# Reading a nanobody interface, side chain by side chain

The starting design is a nanobody that sits across a short helix and neighbouring strands of its target, a bacterial pyridoxamine 5'-phosphate oxidase N-terminal domain-containing protein. Every structure and binding effect described here is predicted, not measured.

Target sequence: MTKISKEIIDMVNMPGRIGTIATASKQGIPNMAYFGSPQLTSDGVLTMAIENNHTLKNLEENPYAVFLCIAESPVSFNTPGCRLYLTVREVQKEGAFYDAVRGALVAKAGEVAAAGVASAVSFDVTEVRALVDRND

Starting nanobody: DVQLQESGGGLVQAGGSLRLSCAASGSISDITIMGWWRQAPGKEREFVARIVNRGIIELADSVKGRFTISIDSAENTLALQMNRLKPEDTAVYYCFALRGQTYWGQGTQVTVSS

The predicted pose of the binder on its target:
């Protein structure tokens, strides 16, 4: 339902951007990790390939996440970037959605990078915020 | 592996109510994320409601104030109470559950006539 500008879509999908995903357990214990595979569709859906890791465990019990995107380094208050607030839409370990997401990672980063992929995840984007927001 | 079976769909006049049920195989207490999606003809699947950690409820804006989602642990079922139905609520309603991966039911048709 959140409308996402082409500028944000292009930034998230740009080669070389830095991306991290923050998640939490059902008790609210946070985790954050680096992910290169997230891609944003024109429909406002973020997809990613993921291994059996702490991030995936959190998402299985808490569907809320935040993706922080930084377009370049070194970082300043003028650095392009954004934060996408997410809720889990779907998690699959096989099938057409899984194959598409894994295949995109193979095309981008090769088969070795994709060897450990256990799941494909899609998220609805519920809010877009600036990389730097003085109200934080 | 979770098997889900929806029931309670049907034809109802605008302003009416329906209650959907979703029976789950295995213990529903081991599933922390369950809910409902729907798909109208020619449209993409859209979120309706979910329960997270058996107490955190999220509803789509389009159904807030009209739909209620709940779990009956004794019957091992998920329910969707739909009130003040509108023609735009017409869709196939799918139950879902996340445990290792997302499992879907077969869907139940809800048709709201004007």
């Amino acid at each position: 339902m959140t409308k996402i500008s082409k500028e944000i879509i292009d930034m998230v999908n740009m080669p070389g951007r830095i991306g991290t995903i923050a998640t939490a357990s059902k008790q609210g214990i946070p985790n954050m990790a680096y992910f290169g595979s997230p891609q944003l569709t024109s429909d406002g859906v973020l997809t990613m390939a993921i291994e059996n890791n702490h991030t995936l465990k959190n998402l299985e019990e808490n569907p809320y996440a935040v993706f922080l995107c930084i377009a370049e380094s070194p970082v300043s208050f003028n650095t392009p970037g954004c934060r996408l607030y997410l809720t889990v839409r779907e998690v699959q370990k096989e099938g057409a959605f899984y194959d598409a997401v894994r295949g995109a990672l193979v095309a981008k980063a090769g088969e070795v990078a994709a060897a450990g992929v256990a799941s494909a995840v899609s998220f609805d984007v519920t809010e877009v915020r600036a990389l730097v927001d003085r109200n934080d | 592996d979770v098997q889900l079976q929806e029931s309670g769909g049907g034809l109802v006049q605008a302003g009416g109510s329906l209650r959907l049920s979703c029976a789950a195989s295995g213990s529903i207490s081991d599933i922390t994320i369950m809910g409902w999606w729907r798909q109208a003809p020619g449209k993409e699947r859209e979120f309706v409601a979910r329960i997270v950690n058996r107490g955190i409820i999220e509803l789509a804006d389009s159904v807030k104030g009209r739909f209620t989602i709940s779990i009956d642990s004794a019957e091992n079922t998920l329910a969707l109470q739909m009130n003040r139905l509108k023609p735009e609520d017409t869709a196939v309603y799918y139950c879902f559950a996340l445990r290792g991966q997302t499992y879907w039911g077969q869907g139940t048709q809800v048709t709201v006539s004007s």

Numbering runs sequentially along each chain, with no antibody scheme. In the binder's CDR1 loop, T32 and I33 rest against target E61, and I33 also meets target P63. In CDR2, R50 hydrogen-bonds to the target's T87 and V88 backbone, while V52 and N53 touch target P63 and K26, respectively.

In CDR3, L98 lies against target E60 and V91, Q101 reaches target K93, and T102 pairs its backbone with that of target V91. From the framework, W37 leans on target R89, while R45 and W104 make polar contacts with target E90.

## Between the target's helix and strands

Problem 1: How does L98R look for binding?

Solution: Poor; predicted binding deteriorates sharply. The leucine sits against target E60 and V91, whereas the arginine variant cannot be placed reliably. Despite the acidic neighbour, a long, charged side chain may fit badly beside the target's nonpolar V91.

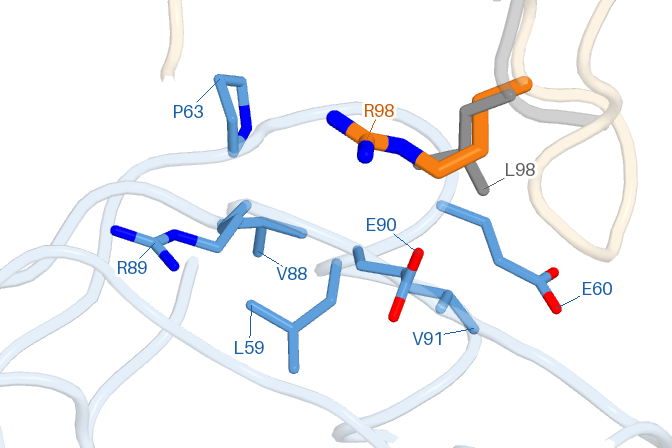
L98R near target E60, V88 and V91, with the old side chain gray, the new one orange and target residues blue. In every panel, a dashed line is a polar contact in that particular model; the text follows the consensus of the predictions, so the two can differ.

Problem 2: Does E58V undermine what the running best already does well?

Solution: Yes, the prediction is far worse. Binder E58 only grazes target Y64 and T87, yet with valine no convincing complex emerges. Such faint contacts do not explain so large a loss.

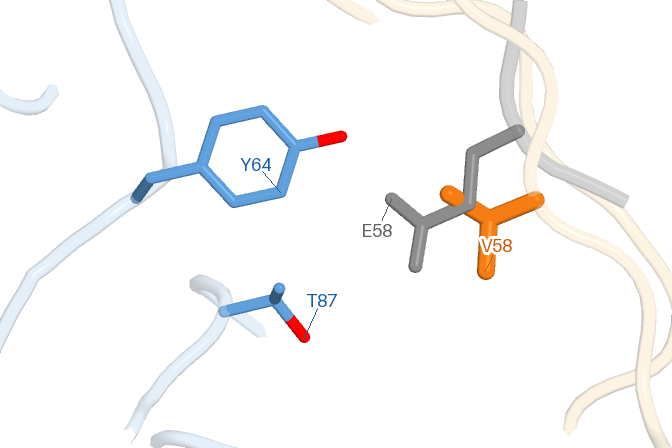
E58V beside target Y64 and T87.

Problem 3: In which direction does T32V/L98Y shift affinity?

Solution: Upward; predicted affinity rises, and this becomes the running best. V32 keeps the contact with target E61 and adds P63. Y98 gives up target E60, lies against L59, V88 and V91, and hydrogen-bonds to the L59 backbone.

Tyrosine plausibly suits this spot because its ring covers nonpolar surface while its hydroxyl finds a backbone partner, though neither change is tested alone. Elsewhere, binder R50 trades its hydrogen bonds for a salt bridge with target D124, V52 gains target Y64, and R45 loses its salt bridge with target E90.

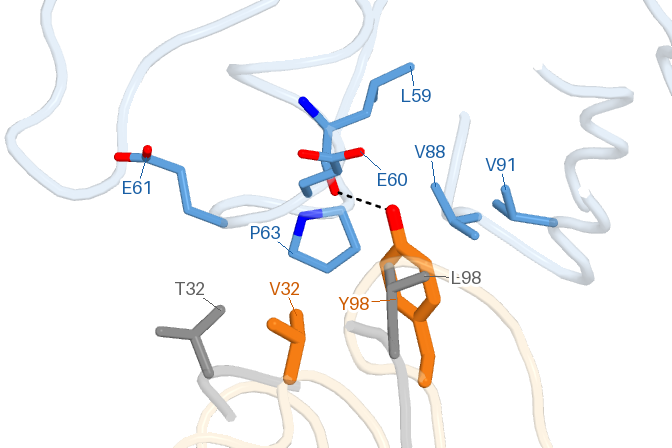
T32V and L98Y among target L59, E61, P63, V88 and V91.

## Along the target's strands

Problem 4: How does Q101R look for binding?

Solution: Unremarkable, with predicted binding about the same, so Q101 stays. Glutamine rests on target K93; arginine instead hydrogen-bonds to target Q92 and forms a salt bridge with E94. Those bonds may only repay the cost of displacing water and restraining a flexible side chain.

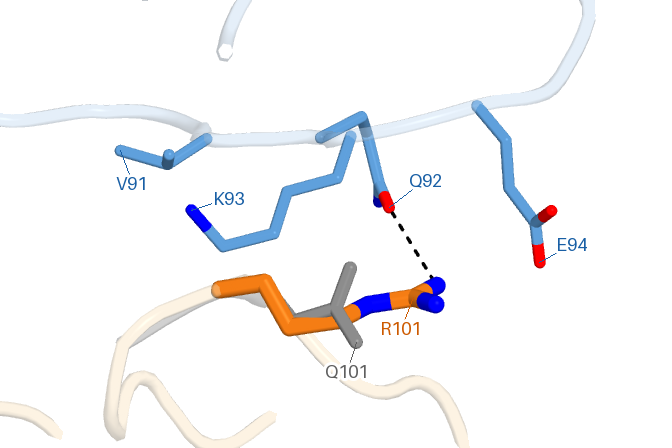
Q101R alongside target Q92, K93 and E94.

Problem 5: Does E58L/T102Y undermine the running best?

Solution: Yes, modelled binding suffers badly, and the binder's placement becomes uncertain. T102 had touched target E90 and hydrogen-bonded with V91 and Q92, while E58 only skimmed target Y64 and T87. A bulky ring could disturb the backbone pairing, but replacing E58 is costly by itself in step 2, so either change may be responsible.

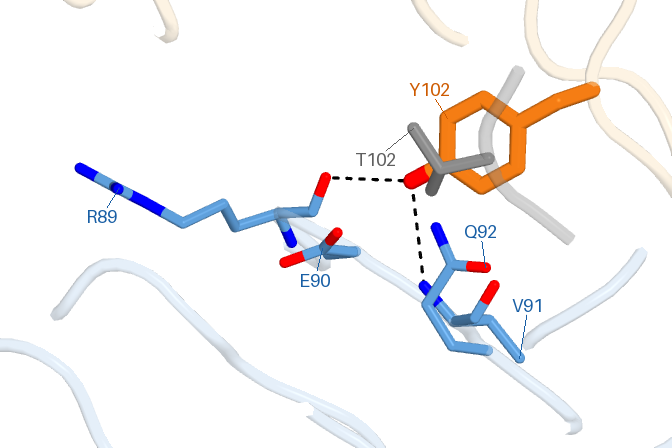
T102Y next to target E90, V91 and Q92.

Problem 6: Which way does R50G/Q101D move affinity?

Solution: Downward; predicted affinity drops steeply, with no dependable bound arrangement. Glycine removes the side chain that touched target T87 and paired with D124. Aspartate replaces the glutamine lying against target K93. Both changes make the binder more negative, which may be unwelcome on a surface rich in acidic residues.

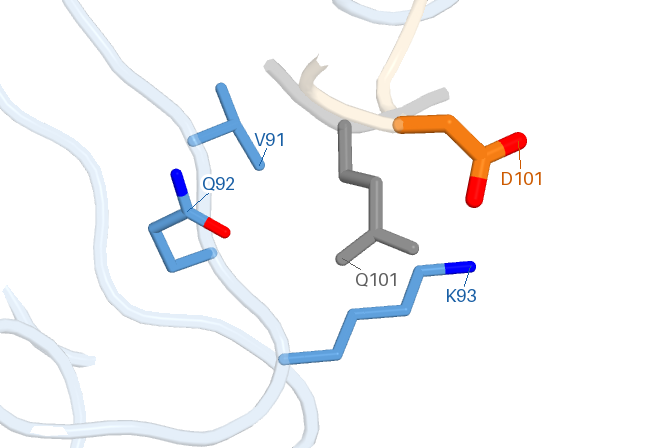
Q101D near target V91, Q92 and K93, with the variant laid onto the earlier design's pose.

## The patches around target Y64 and V88

Problem 7: How does V52I/I56V look for binding?

Solution: Promising: predicted binding improves, and both changes carry forward. I52 touches target P63 and Y64, as valine did, while the shorter V56 draws back until it only brushes Y64. Isoleucine's extra carbon may fill the space against those two rings more snugly, but this step cannot separate the contributions.

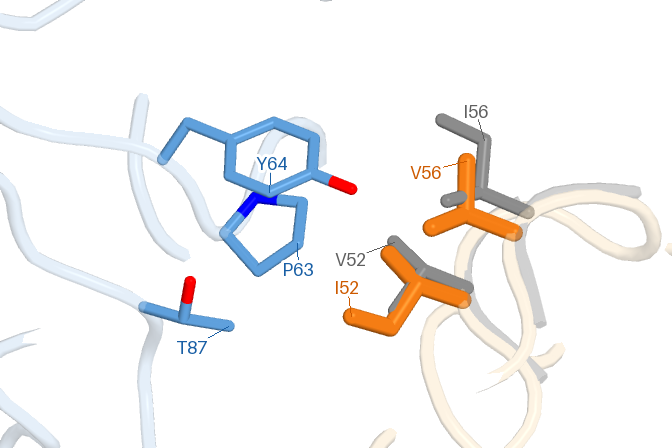
V52I and I56V by target P63, Y64 and T87.

Problem 8: Does I52R/Y98I undercut what the running best does well?

Solution: Yes, computed binding is much weaker, and no trustworthy complex results. Arginine puts a charge where I52 met target P63 and Y64. Isoleucine at binder position 98 lacks both the ring that covered target L59, V88 and V91 and the hydroxyl suited to the L59 backbone. Either could account for the loss.

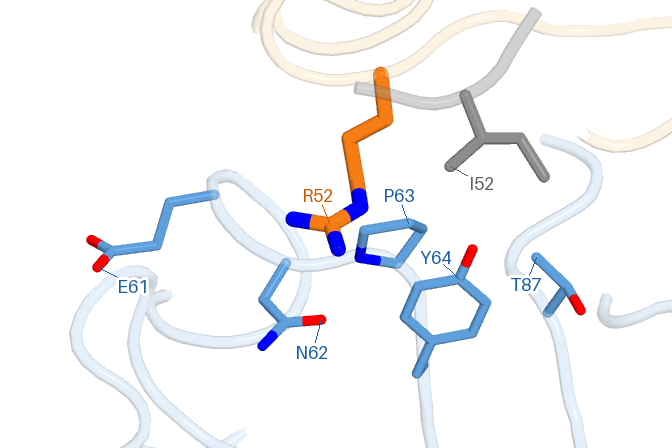
I52R near target E61, P63 and Y64.

Problem 9: In which direction does I52N shift affinity?

Solution: Downward, and by a wide predicted margin. Asparagine hydrogen-bonds to target Y64 but surrenders isoleucine's packing against P63 and Y64. Binder R50 gains target T87, while I33 loses target V88 and Q101 loses target K93. Nonpolar contact appears to be worth more here than a new hydrogen bond.

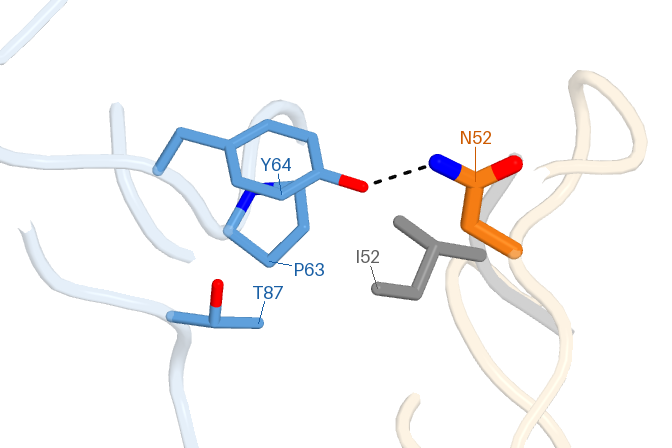
I52N with target P63, Y64 and T87.

Problem 10: How does Y98N look for binding?

Solution: Poor; binding is expected to deteriorate. The short asparagine just skims target V88 and R89, losing tyrosine's hydrogen bond to target L59 and its broad nonpolar contact. A polar group seems insufficient without the ring's reach and surface.

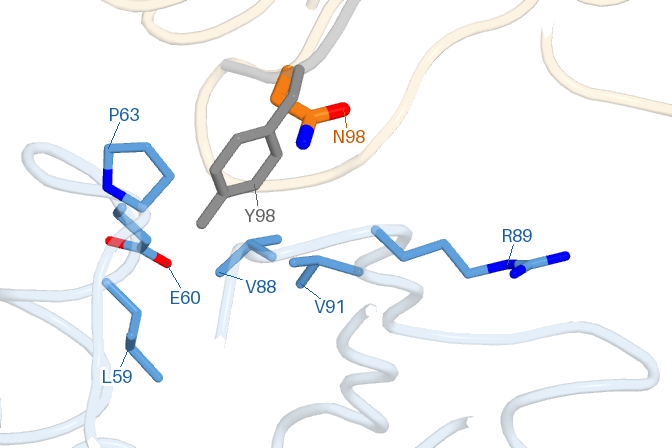
Y98N among target L59, V88, R89 and V91.

## Polar contacts from CDR2 and CDR3

Problem 11: Does Q101R undermine the running best now that it carries I52 and V56?

Solution: No, it keeps pace in the prediction, though it is not adopted. Arginine again exchanges contact with target K93 for a hydrogen bond to Q92 and a salt bridge with E94. Binder E44 also comes near the like-charged target D43, but step 4 gives the same tie without that added encounter.

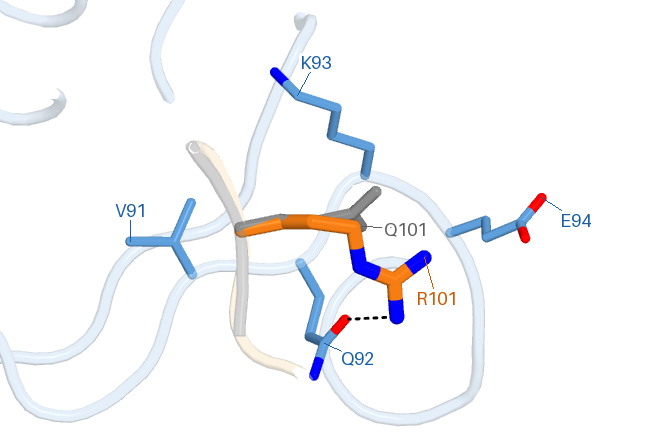
Q101R beside target Q92, K93 and E94.

Problem 12: Which way does R50F/I52T push affinity?

Solution: Downward; predicted affinity falls a long way, and the nanobody sits differently. The salt bridge from R50 to target D124 is gone, and F50 lies against target A104, A107 and K108. T52 finds no lasting partner in place of target P63 and Y64. Weakening two CDR2 contacts together may release the original arrangement.

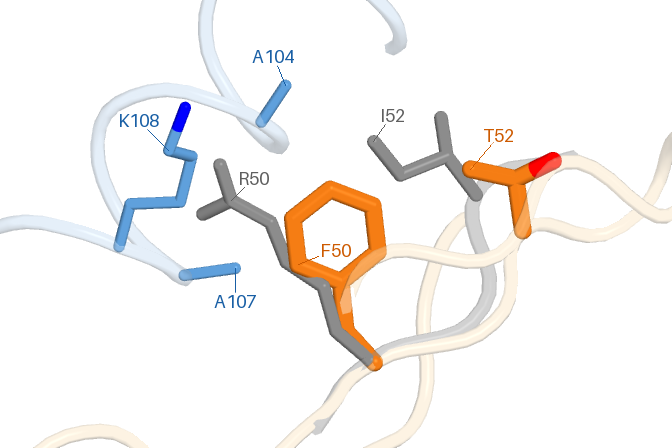
R50F and I52T with target A104, A107 and K108, the old binder laid onto the new pose.

Problem 13: How does R50Y/Y98I look for binding?

Solution: Very poor; modelled binding deteriorates greatly, leaving the binder's position unresolved. Tyrosine cannot reproduce R50's charge pairing with target D124, and an isoleucine side chain cannot make Y98's hydrogen bond to target L59. As in step 8, Y98I has a companion, so its own cost is unknown.

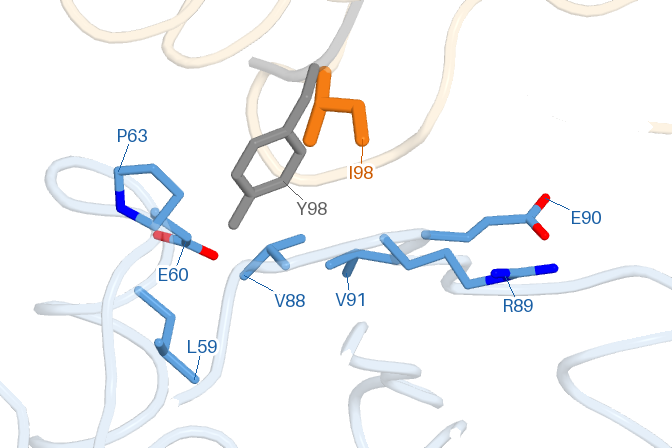
Y98I near target L59, V88 and V91, with the variant laid onto the earlier design's pose.

Problem 14: Does R54N undermine the running best?

Solution: No, it builds on it: predicted binding improves, and N54 is kept. Arginine had no consistent contact with the target, whereas asparagine both rests against target Y64 and hydrogen-bonds to it. Unlike in step 9, this bond comes with binder I52 still in place, which may be why it helps.

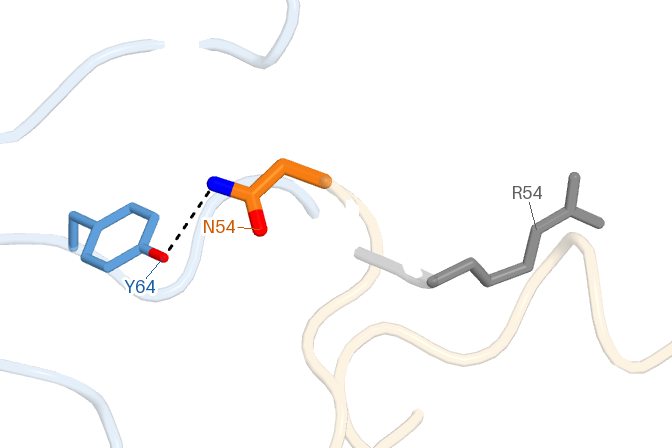
R54N beside target Y64, with the old binder laid onto the new pose.

## CDR3 and CDR2, from target V91 to Y64

Problem 15: In which direction does N54K/Y98V shift affinity?

Solution: Downward; a large drop is predicted. Neither new side chain keeps a regular target contact, so the hydrogen bonds to target Y64 and L59 disappear along with the surrounding packing. Binder T102 also loses its backbone hydrogen bond to target Q92. Valine may be too short for its site, and lysine too long and mobile.

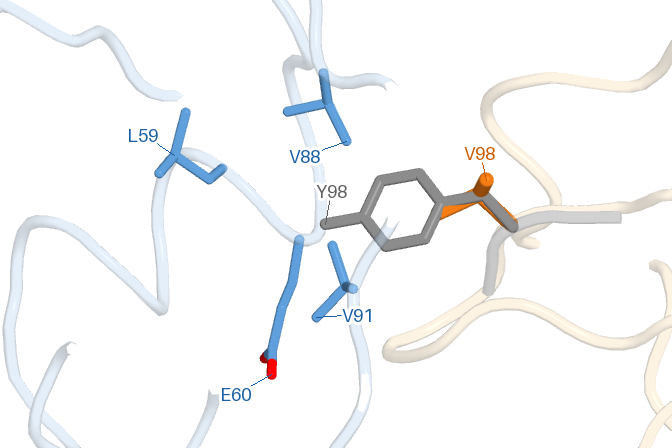
Y98V facing target L59, E60, V88 and V91.

Problem 16: How does V56T/Y98W look for binding?

Solution: Poor; computed binding is far weaker, without a credible docked structure. Tryptophan is aromatic, but it is bulkier than Y98 and has no hydroxyl to offer the target's L59 backbone. V56 only brushed target Y64, which makes Y98W the tempting explanation, though step 2 shows that lightly touching positions can matter too.

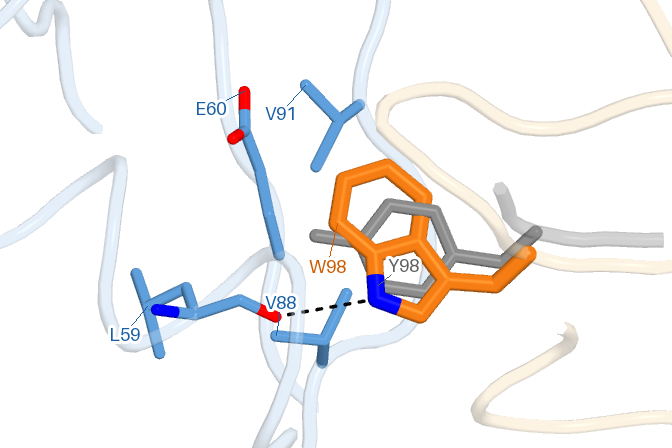
Y98W near target L59, E60, V88 and V91.

Problem 17: Does T102Q undercut the running best?

Solution: Yes, severely in the prediction, which offers no reliable placement. T102 touches target E90 and hydrogen-bonds to V91 and Q92, partly through its own backbone. Threonine's compact, branched shape favors an extended strand and holds its hydroxyl near the main chain. Glutamine, like the tyrosine in step 5, probably cannot reproduce that geometry.

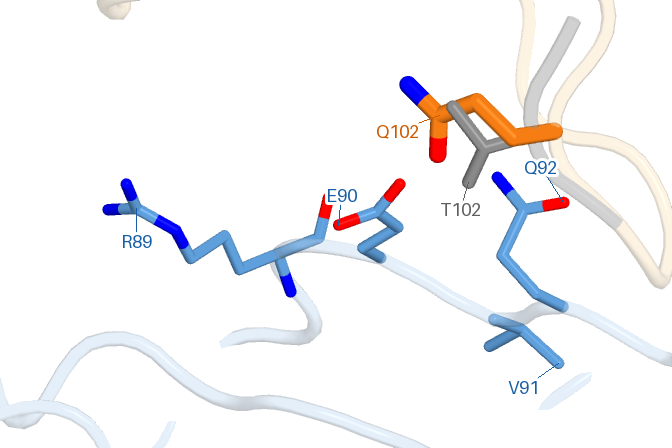
T102Q alongside target E90, V91 and Q92.

Problem 18: Which way does R50K/Y98E move affinity?

Solution: Downward; expected affinity plunges, and the bound arrangement is in doubt. In the running best, R50 touches target T87, hydrogen-bonds to the V88 backbone and pairs with D124. Lysine keeps the charge but lacks arginine's broad, forked tip. Glutamate brings a negative charge to where Y98 covered target L59, V88 and V91. Both changes could contribute.

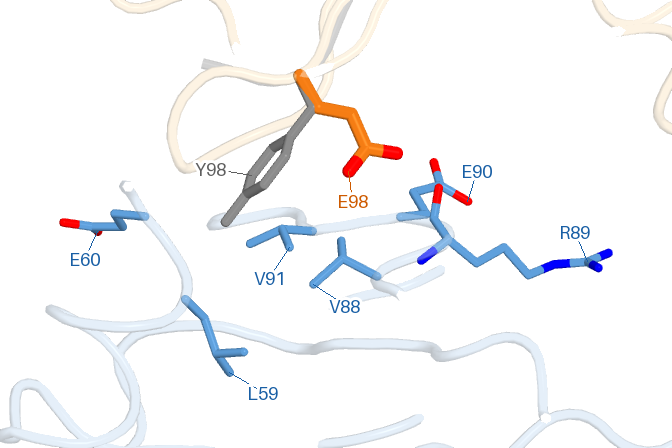
Y98E among target L59, E60, V88 and V91, with the variant laid onto the earlier design's pose.

## The whole interface

The best design comes from step 14 and carries T32V/V52I/R54N/I56V/L98Y. It is predicted to bind far better than the start, with a confidently modelled interface.

Final nanobody: DVQLQESGGGLVQAGGSLRLSCAASGSISDIVIMGWWRQAPGKEREFVARIINNGVIELADSVKGRFTISIDSAENTLALQMNRLKPEDTAVYYCFAYRGQTYWGQGTQVTVSS

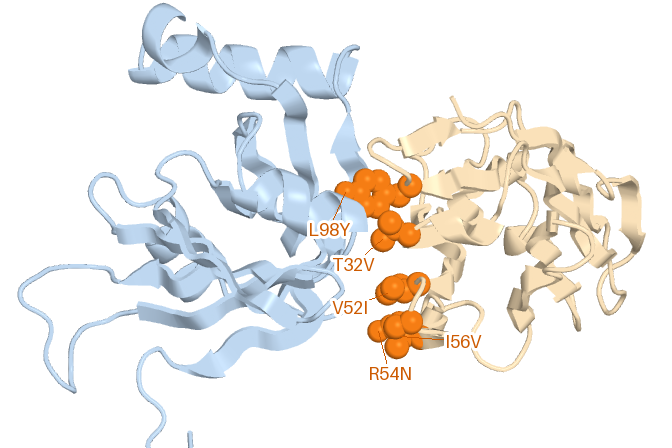
The final complex, with the target pale blue, the binder pale orange and side chains that differ from the start as orange spheres.

The predictions favor a binder that covers two largely nonpolar patches and hydrogen-bonds beside them. Against target L59, V88 and V91, they prefer tyrosine at binder position 98, with a ring for packing and a hydroxyl for the backbone. Against target P63 and Y64, they prefer a branched hydrophobic residue at binder position 52, supported by a short amide at 54. Binder V32 and V56 belong to improved designs, although neither is tested alone.

Along the strands, the favored binder keeps a compact threonine at 102 to pair with target V91. It also keeps arginine at 50 facing target D124, though every replacement there comes with a second change. Framework W37, R45 and W104 complete the interface at target R89 and E90, and binder position 101 accepts glutamine or arginine about equally.

The predictions argue against charged or small polar side chains at binder position 98, polar ones at 52, larger ones at 102, and hydrophobic replacements for E58, however peripheral it looks. On this target, they favor a new hydrogen bond when it adds to the existing packing without displacing it.